Student: The target is the two-component response regulator VirG from Tritonibacter multivorans: MAHVLVLEDDPGLRLVFAEALRRQGDRVDAVGSCAEAIAYLRCVCPSLVVLDLKIGSELSLSVADYAALRYPQLPVLCVTGCGMFAHGELFALSPNISCVLRKPVSIQDFRSTVQHMCTTLRCAAS

The starting nanobody is: DVQLQESGGGLVQAGGSLRLSCAASGSILSFLSVGWWRQAPGKEREFVARIARGRSPNLADSVKGRFTISIDSAENTLALQMNRLKPEDTAVYYCFASSESFYWGQGTQVTVSS

Computed backbone of the complex, before any changes:
């Protein structure tokens, strides 16, 4: 069982992601803005952050930067539909970004990736 | 709340150099990250360079080796030194700063003629 923070501004997709993880037994807190995500991380260290790179008209880089500063070992899964970065550039944006999924992403691939990261990447942090 | 103002844009011939500056209304060192994005006509805005607190600068592959990003803490400004400019560097360049919120400047035009 993992504790996952999901940042996704599309309310429908946010619910789909959260529900998919909750059905596999994870505790999920889901937020729709970078400000909410940072406020959450000020008080709580989850096991994993799922980060949609584009949030409204913004990029969620501030959330990745805050996580790297506050919780250097907290893994981040980046989910993105934008082509603003080459694949290697995404990993260079934050030391915490450990995996990238490109939209459209199947729910099965999403769940499998989260399970993998929670069993292999965060053992030292928790 | 935070105001960012770019300067230093202009017209330059290919192979030339320009230095952009970004002044911030608050302390530039207090942000989680600061940097530059650019947008060419008819294209999406693309990443150029940034400095995140406590880390080395991060530059887009297309500008590595030609551009340098730095902070002048005494002047409270972010700078982008652009060398060996190419026509494809023509764009409006935007300063950004991020904390709990994301702030953009108004943009400065850089035009590189062949």
């Amino acid at each position: 069982m993992a504790h996952v923070l999901v940042l996704e501004d599309d309310p429908g997709l946010r619910l789909v992601f959260a529900e998919a993880l909750r059905r596999q037994g994870d505790r999920v807190d889901a937020v729709g803005s970078c400000a909410e995500a940072i406020a959450y991380l000020r008080c709580v260290c989850p096991s994993l952050v799922v980060l949609d790179l584009k949030i409204g008209s913004e990029l969620s880089l501030s959330v990745a930067d805050y996580a790297a500063l506050r919780y250097p070992q907290l893994p981040v899964l980046c989910v993105t539909g934008c082509g603003m970065f080459a694949h290697g550039e995404l990993f260079a944006l934050s030391p915490n970004i450990s995996c990238v999924l490109r939209k459209p992403v199947s729910i099965q691939d999403f769940r499998s990736t989260v399970q993998h990261m929670c069993t292999t990447l965060r053992c030292a942090a928790s | 709340d935070v105001q960012l103002q770019e300067s230093g844009g202009g017209l330059v011939q290919a192979g030339g150099s320009l230095r952009l500056s970004c002044a911030a209304s608050g302390s530039i060192l207090s942000f989680l990250s600061v940097g530059w994005w650019r947008q060419a006509p008819g294209k999406e805005r693309e990443f150029v360079a940034r400095i995140a607190r406590g880390r080395s600068p991060n530059l887009a592959d297309s500008v590595k080796g030609r551009f340098t990003i730095s902070i002048d803490s005494a002047e409270n400004t972010l700078a982008l030194q652009m060398n060996r400019l190419k026509p494809e560097d023509t764009a409006v360049y935007y300063c950004f700063a991020s904390s709990e919120s994301f702030y953009w400047g108004q943009g400065t035009q850089v035009t590189v003629s062949s």

All structures and binding changes here come from computer prediction, not measurement.

The first trial swaps F to H at position 102, numbering sequentially along the chain. This CDR3 residue rests against the target's E58. Does that improve or worsen binding?

Tutor: It is predicted to improve it. H102 hydrogen-bonds to the target's E58 and L59 backbone, and leans on L59. This loop seems to suit a polar partner, which phenylalanine cannot be. The variant becomes the reference, our best design so far.

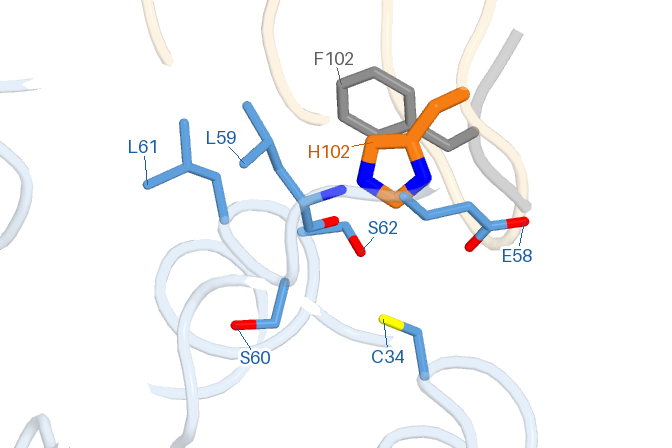
F to H at position 102 beside target E58 and L59, with the old side chain gray, the new one orange and the target blue. In every panel, a dashed line is a polar contact in that particular model; a bond that most other predictions lack is treated as absent in the text.

Student: Next come R to E at position 53, N to Q at 58, S to R at 101 and H to D at 102. In the binder, R53 touches target L69, N58 hydrogen-bonds to target A92's backbone, and S101 has no steady partner. Does the interaction weaken?

Tutor: No, it is predicted to tighten, and all four are carried forward. The binder's Q58 keeps that bond and also reaches target L93. E53 still touches target L69, R101 grazes target E58, and D102 preserves the bond to target L59's backbone. Better packing may help, but no single swap can take the credit.

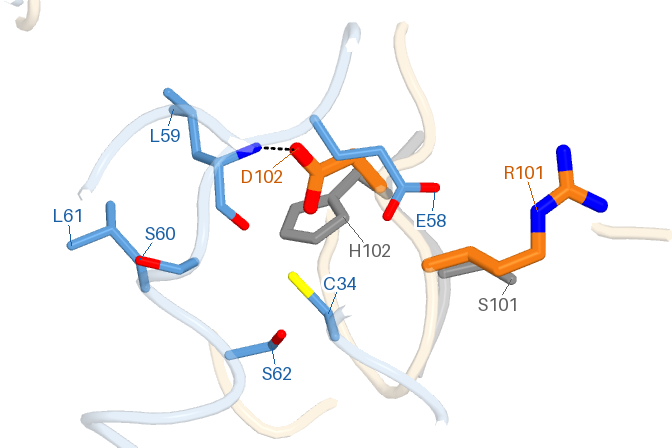
H to D at position 102 and S to R at 101, near target E58 and L59.

Student: Take G to F at position 54 and R to G at 55, in CDR2. G54 has no lasting contact, while R55 forms a salt bridge with target D65, bonds to L93's backbone and touches P95. Is binding compromised?

Tutor: Yes, severely, in the prediction. The model cannot settle on a placement for the binder. Losing arginine's contacts is a plausible cause, though this trial cannot separate the swaps.

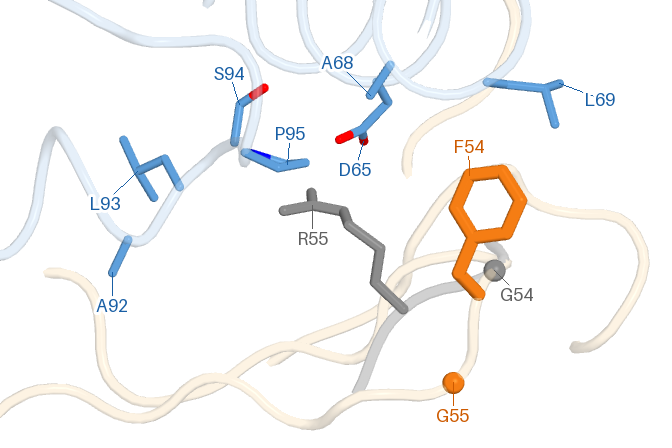
R to G at position 55 and G to F at 54, near target D65, L93 and P95.

Student: Is G to F at position 54 alone predicted to make the better binder?

Tutor: No, it is predicted worse. The ring reaches target L69, while the binder's F96 shifts from target L59 to L61. The contacts don't clearly explain the decline.

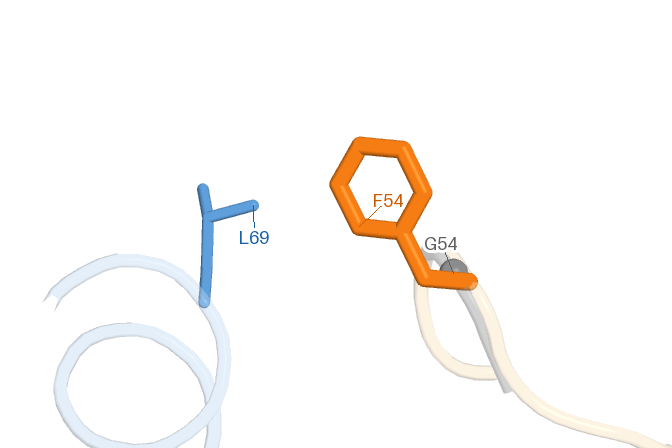
G to F at position 54, beside target L69.

Student: How would binding shift with S to G at position 56, Q to I at 58, S to F at 98 and D to E at 102? S56 has no steady partner, Q58 holds target A92 and L93, S98 brushes target S62, and D102 holds target E58 and L59.

Tutor: It would likely weaken greatly, as no reliable complex is predicted. Isoleucine lacks glutamine's hydrogen-bonding group, and phenylalanine might crowd target S62, but the blame cannot be assigned.

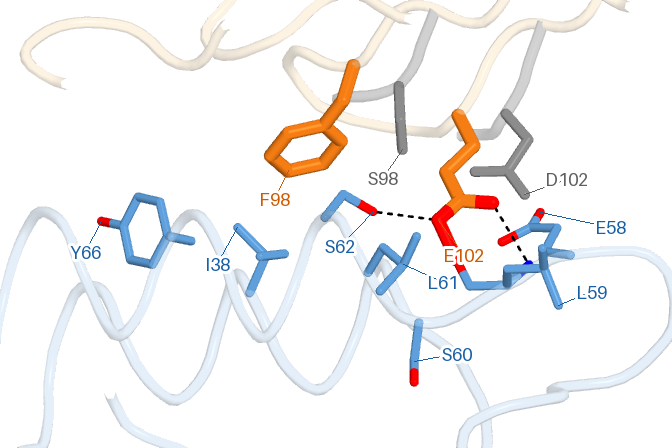
D to E at position 102 and S to F at 98, near target E58, L59 and S62.

Student: What's the effect of S to D at position 33 with S to R at 98? S33, in CDR1, hydrogen-bonds to target D65, and S98 just reaches target S62.

Tutor: Negative, and strongly so in the prediction, which leaves the docking uncertain. Aspartate could repel the target's D65, and arginine may be too large for its spot.

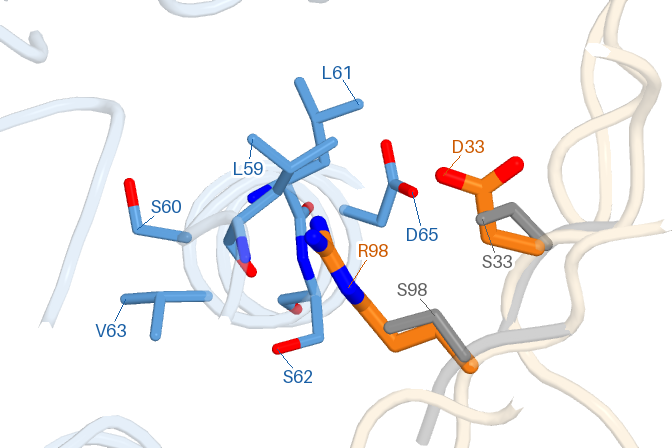
S to R at position 98 and S to D at 33, overlaid on the earlier pose near target S62 and D65.

Student: Does R to G at position 55 alone, the arginine contacting target D65, L93 and P95, improve or worsen binding?

Tutor: It worsens predicted binding. Glycine keeps none of those contacts, and the binder's R50 leaves target L61, although its E44 gains target G83. The long, positive side chain probably matters because it serves both an acid and a backbone oxygen.

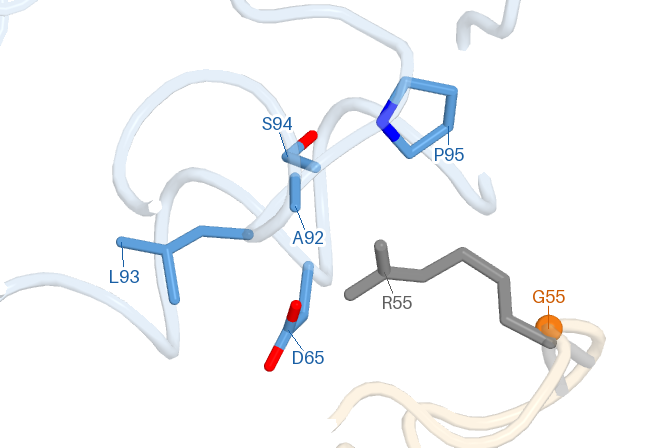
R to G at position 55, near target D65, L93 and P95.

Student: Does S to G at position 56, which has no regular target contact, weaken the interaction?

Tutor: No, the modelled interaction is essentially unaffected, so the reference stays. Glycine makes no contact either, and the binder's R50 trades target L61 for L93. This serine apparently contributes little.

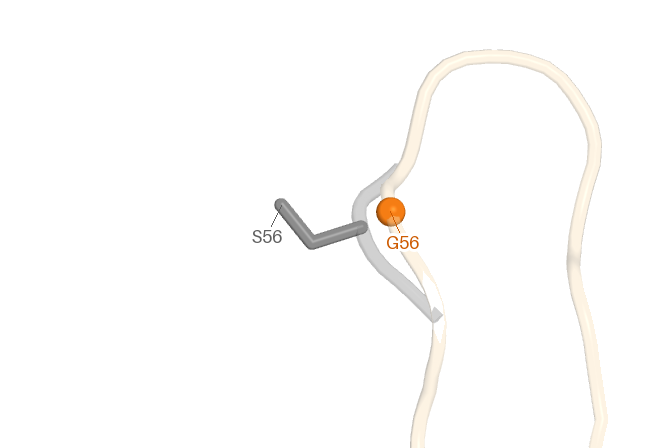
S to G at position 56, with no target residue close enough to draw.

Student: Does F to G at position 96, whose ring lies against target L59, compromise binding?

Tutor: Yes, predicted binding falls sharply, and no convincing arrangement emerges. Stripping this side chain may leave a cavity or loosen the base of CDR3.

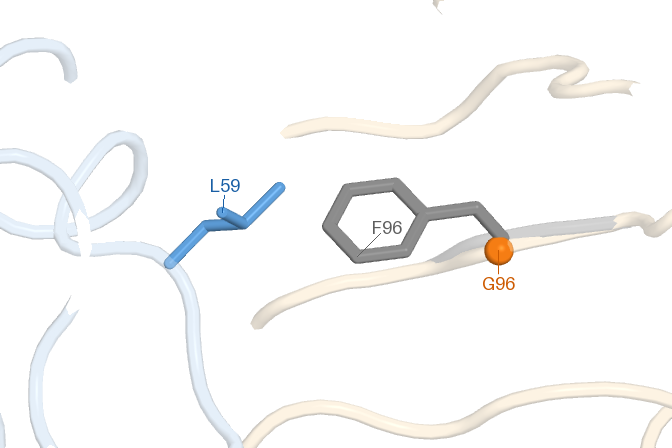
F to G at position 96, overlaid on the earlier pose beside target L59.

Student: Now consider E to R at position 53, R to G at 55, Q to I at 58 and S to D at 98. The old residues touch, respectively, the target's L69; D65, L93 and P95; A92 and L93; and S62. Is this the better binder?

Tutor: No, it is predicted worse. R53 and G55 have no steady partners, I58 touches target A92 without the hydrogen bond, and D98 meets target S62 but sits near the like-charged D65. Removing R55 already hurts alone, so the other swaps' shares are unclear.

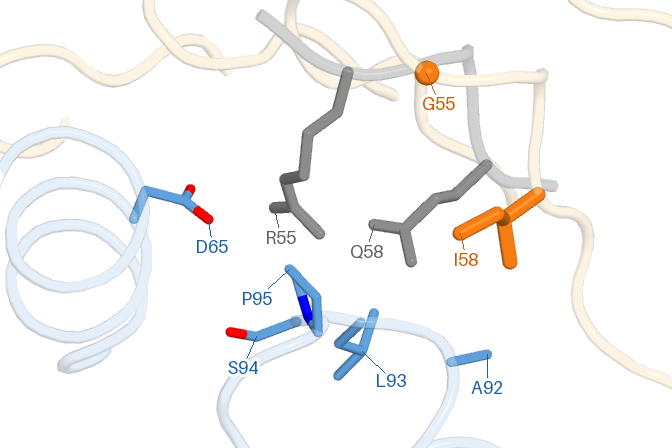
R to G at position 55 and Q to I at 58, near target D65, A92 and L93.

Student: How would binding shift with R to K at position 55, Q to F at 58, E to D at 100 and D to F at 102? E100 forms a salt bridge with target R42, and the others hold the target's D65, A92 and L93, and E58 and L59, as before.

Tutor: It would likely weaken a great deal; the model finds no dependable fit. Lysine and aspartate keep their predecessors' charges but may lack the reach, and both phenylalanines give up hydrogen bonding. Any of these could contribute.

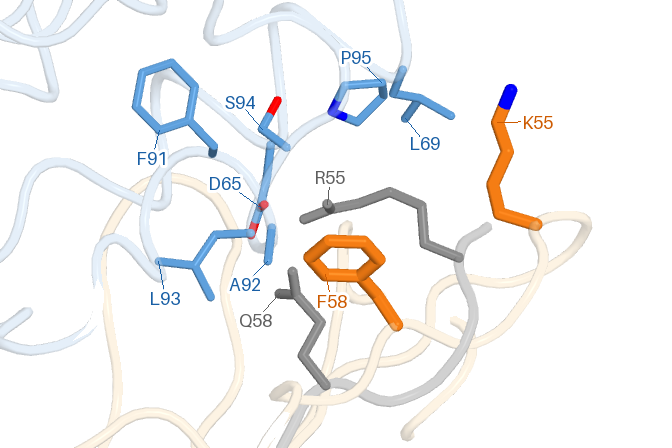
Q to F at position 58 and R to K at 55, near target D65, A92 and L93.

Student: What's the effect of A to P at position 52, a CDR2 residue that skims target D65?

Tutor: Positive, by prediction, making this the new reference. Proline also only skims D65, but the binder's F47 gains target E89 and L93, and its Q58 bonds to L93's backbone. The binder's S33 loses its bond to target D65, and its D61 loses both a bond and a like-charge encounter with target E89. Proline may stiffen the loop in a helpful shape.

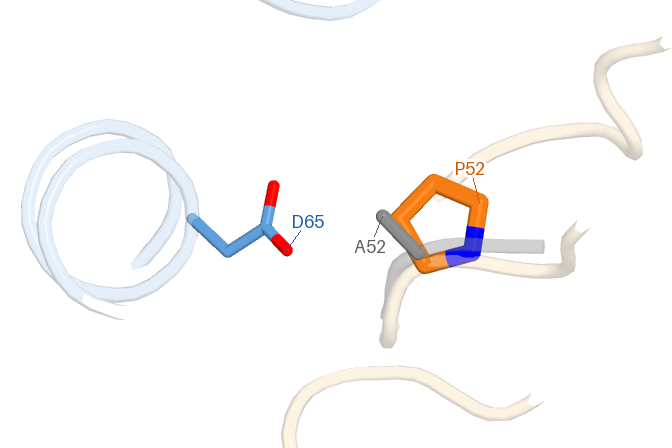
A to P at position 52, beside target D65.

Student: Does P to F at position 52, still at the edge of target D65, improve or worsen binding?

Tutor: It worsens it greatly in the prediction, with no trustworthy complex. Since alanine and proline both fit, the space is probably too tight for an aromatic ring.

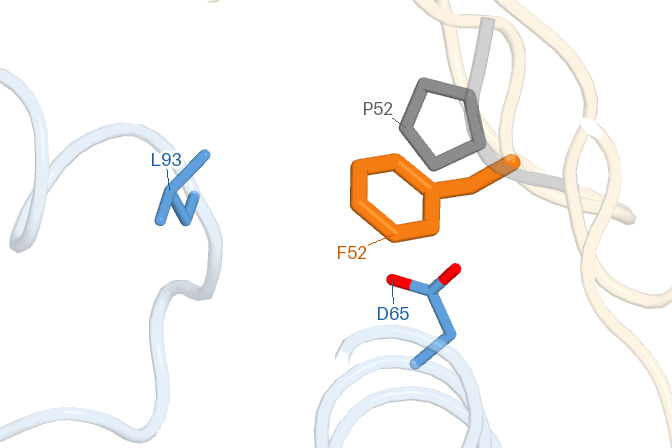
P to F at position 52, near target D65 and L93.

Student: What about R to M at position 50 with E to M at 100? R50 pairs with target D65, bonds to L93's backbone and touches L61. E100 pairs with target R42 and lies against A35 and I38. Does the interaction weaken?

Tutor: Yes, it is expected to weaken drastically, and the binder's position becomes uncertain. Methionine can pack but cannot form salt bridges. Two go at once, so their separate worth is unknown.

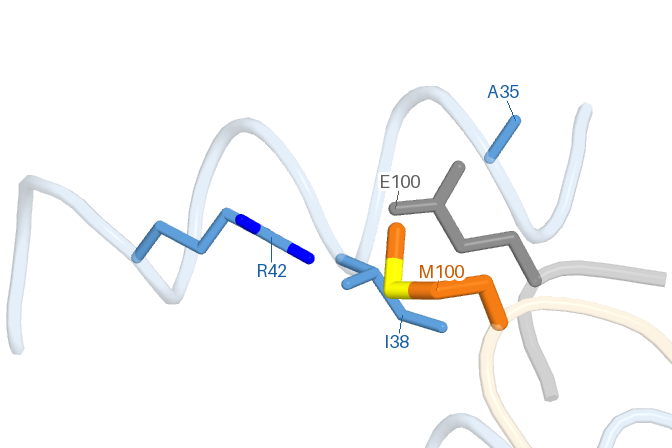
E to M at position 100, near target A35, I38 and R42.

Student: Does R to L at position 50, with S to R at 98, compromise binding? R50 holds target L61, D65 and L93, while S98 grazes target S62.

Tutor: Yes, heavily, according to the model, which cannot dock it with confidence. Leucine offers target D65 no countercharge. However, R98 also appears in an earlier steep decline, so either swap could be responsible.

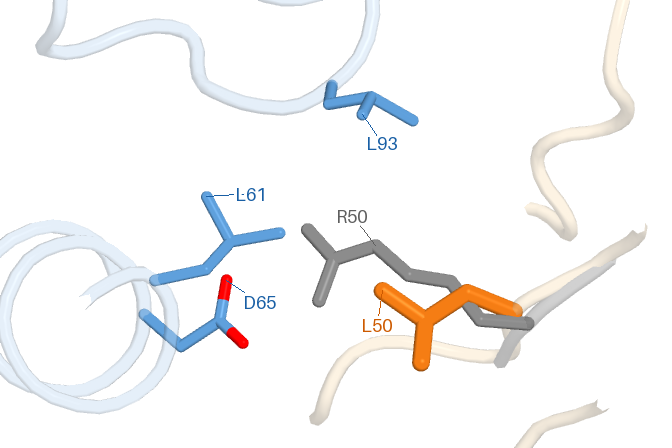
R to L at position 50, overlaid on the earlier pose near target L61, D65 and L93.

Student: Is D to Q at position 102 predicted to make the better binder? The aspartate contacts target E58 and bonds to L59's backbone.

Tutor: No, it is predicted comparable, and D102 stays. Glutamine keeps the L59 bond and adds one to target S62, while the backbone bond to target E58 goes. Hydrogen bonding seems to matter more here than charge.

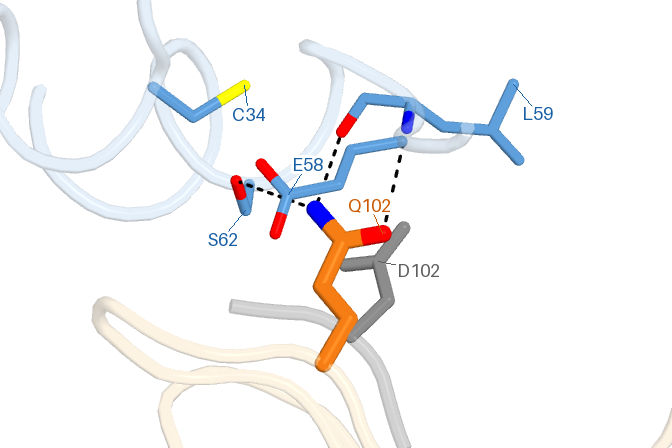
D to Q at position 102, near target E58, L59 and S62.

Student: How would binding shift with S to L at position 33 and S to G at 98? These serines lightly touch target D65 and S62, respectively.

Tutor: It would likely weaken sharply, with no settled binding mode predicted. Leucine might crowd the target's D65, or glycine might loosen CDR3; neither is isolated.

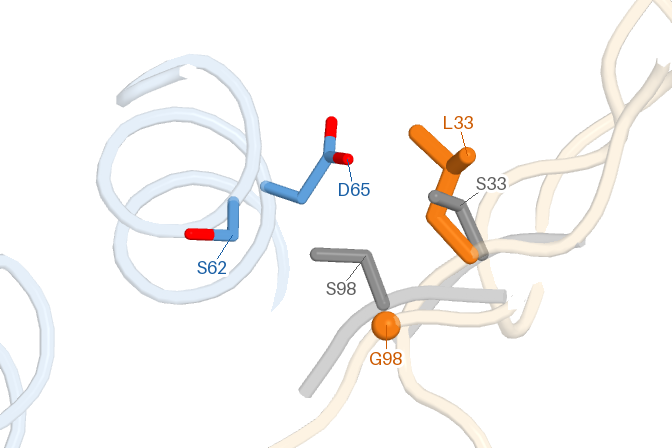
S to L at position 33 and S to G at 98, overlaid on the earlier pose near target S62 and D65.

Student: What's the effect of L to S at position 29 with F to M at 96? Neither residue steadily touches the target in the current reference.

Tutor: Positive, the model predicts, so both are kept. Neither new residue makes steady contact, leaving the gain unexplained. Methionine may preserve internal packing that glycine at 96 could not.

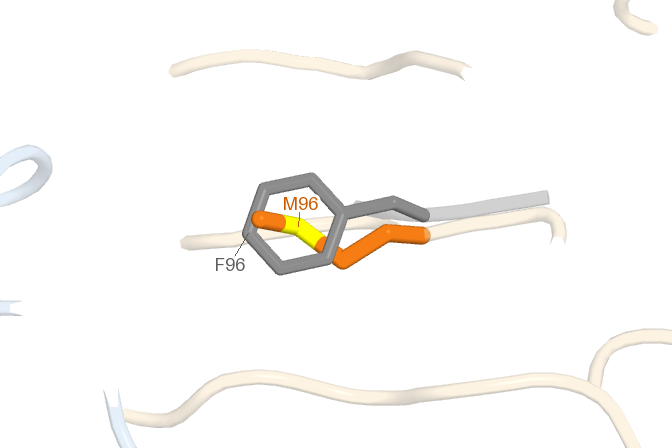
F to M at position 96, with no target residue close enough to draw.

Student: On this reference, does G to F at position 54, which has no steady partner, improve or worsen binding?

Tutor: Neither; it looks neutral in the prediction and is not kept. The ring only brushes target L69. Its earlier cost apparently depends on the surrounding sequence.

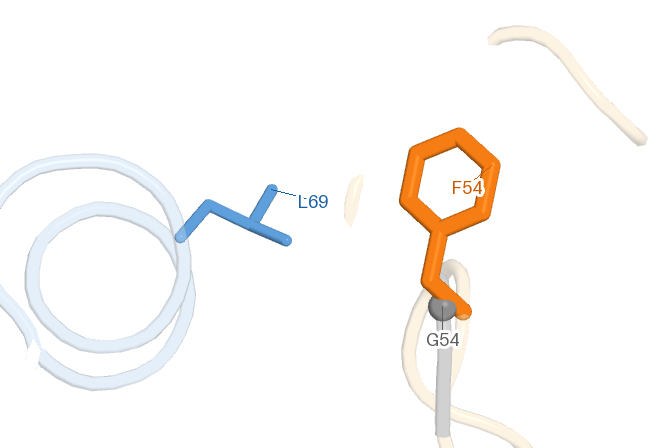
G to F at position 54 in the updated reference, beside target L69.

Student: Which design is best overall, and what does this target want?

Tutor: The best is the reference that gained S29 and M96: DVQLQESGGGLVQAGGSLRLSCAASGSISSFLSVGWWRQAPGKEREFVARIPEGRSPQLADSVKGRFTISIDSAENTLALQMNRLKPEDTAVYYCMASSERDYWGQGTQVTVSS

It is predicted to bind far better than the start, though the modelled interface is only moderately confident.

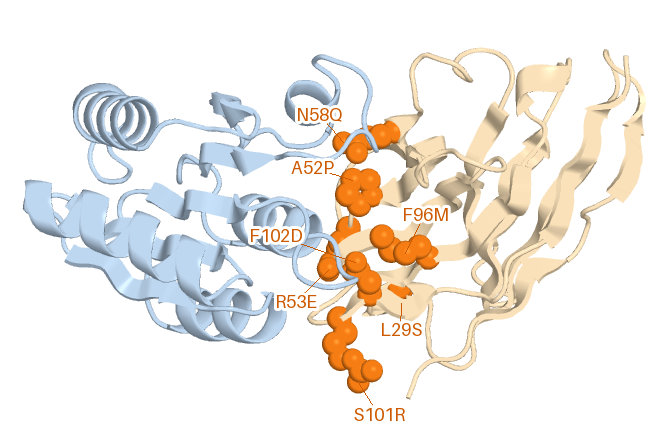
The final complex, with the target pale blue, the binder pale orange and changed side chains as orange spheres.

The predictions favor arginines at binder positions 50 and 55, both engaging target D65 and L93's backbone, and glutamate at 100 opposite target R42. Of these, only R55 is tested alone. They also favor hydrogen-bonding side chains at 102, for target L59's backbone, and at 58, for L93's. The binder's L32 covers target Y66, while framework W37 and F47 cover a hydrophobic patch around target M84 and F85, though none of the three is varied.

Elsewhere in the binder, the predictions favor proline at 52 and some hydrophobic bulk at 96. They argue against removing R55, a large ring at 52 or glycine at 96, and give no support to phenylalanine at 54. Less certainly, since the evidence comes from combined swaps, they disfavor neutralizing R50 or E100 and replacing the small serines at 33 and 98.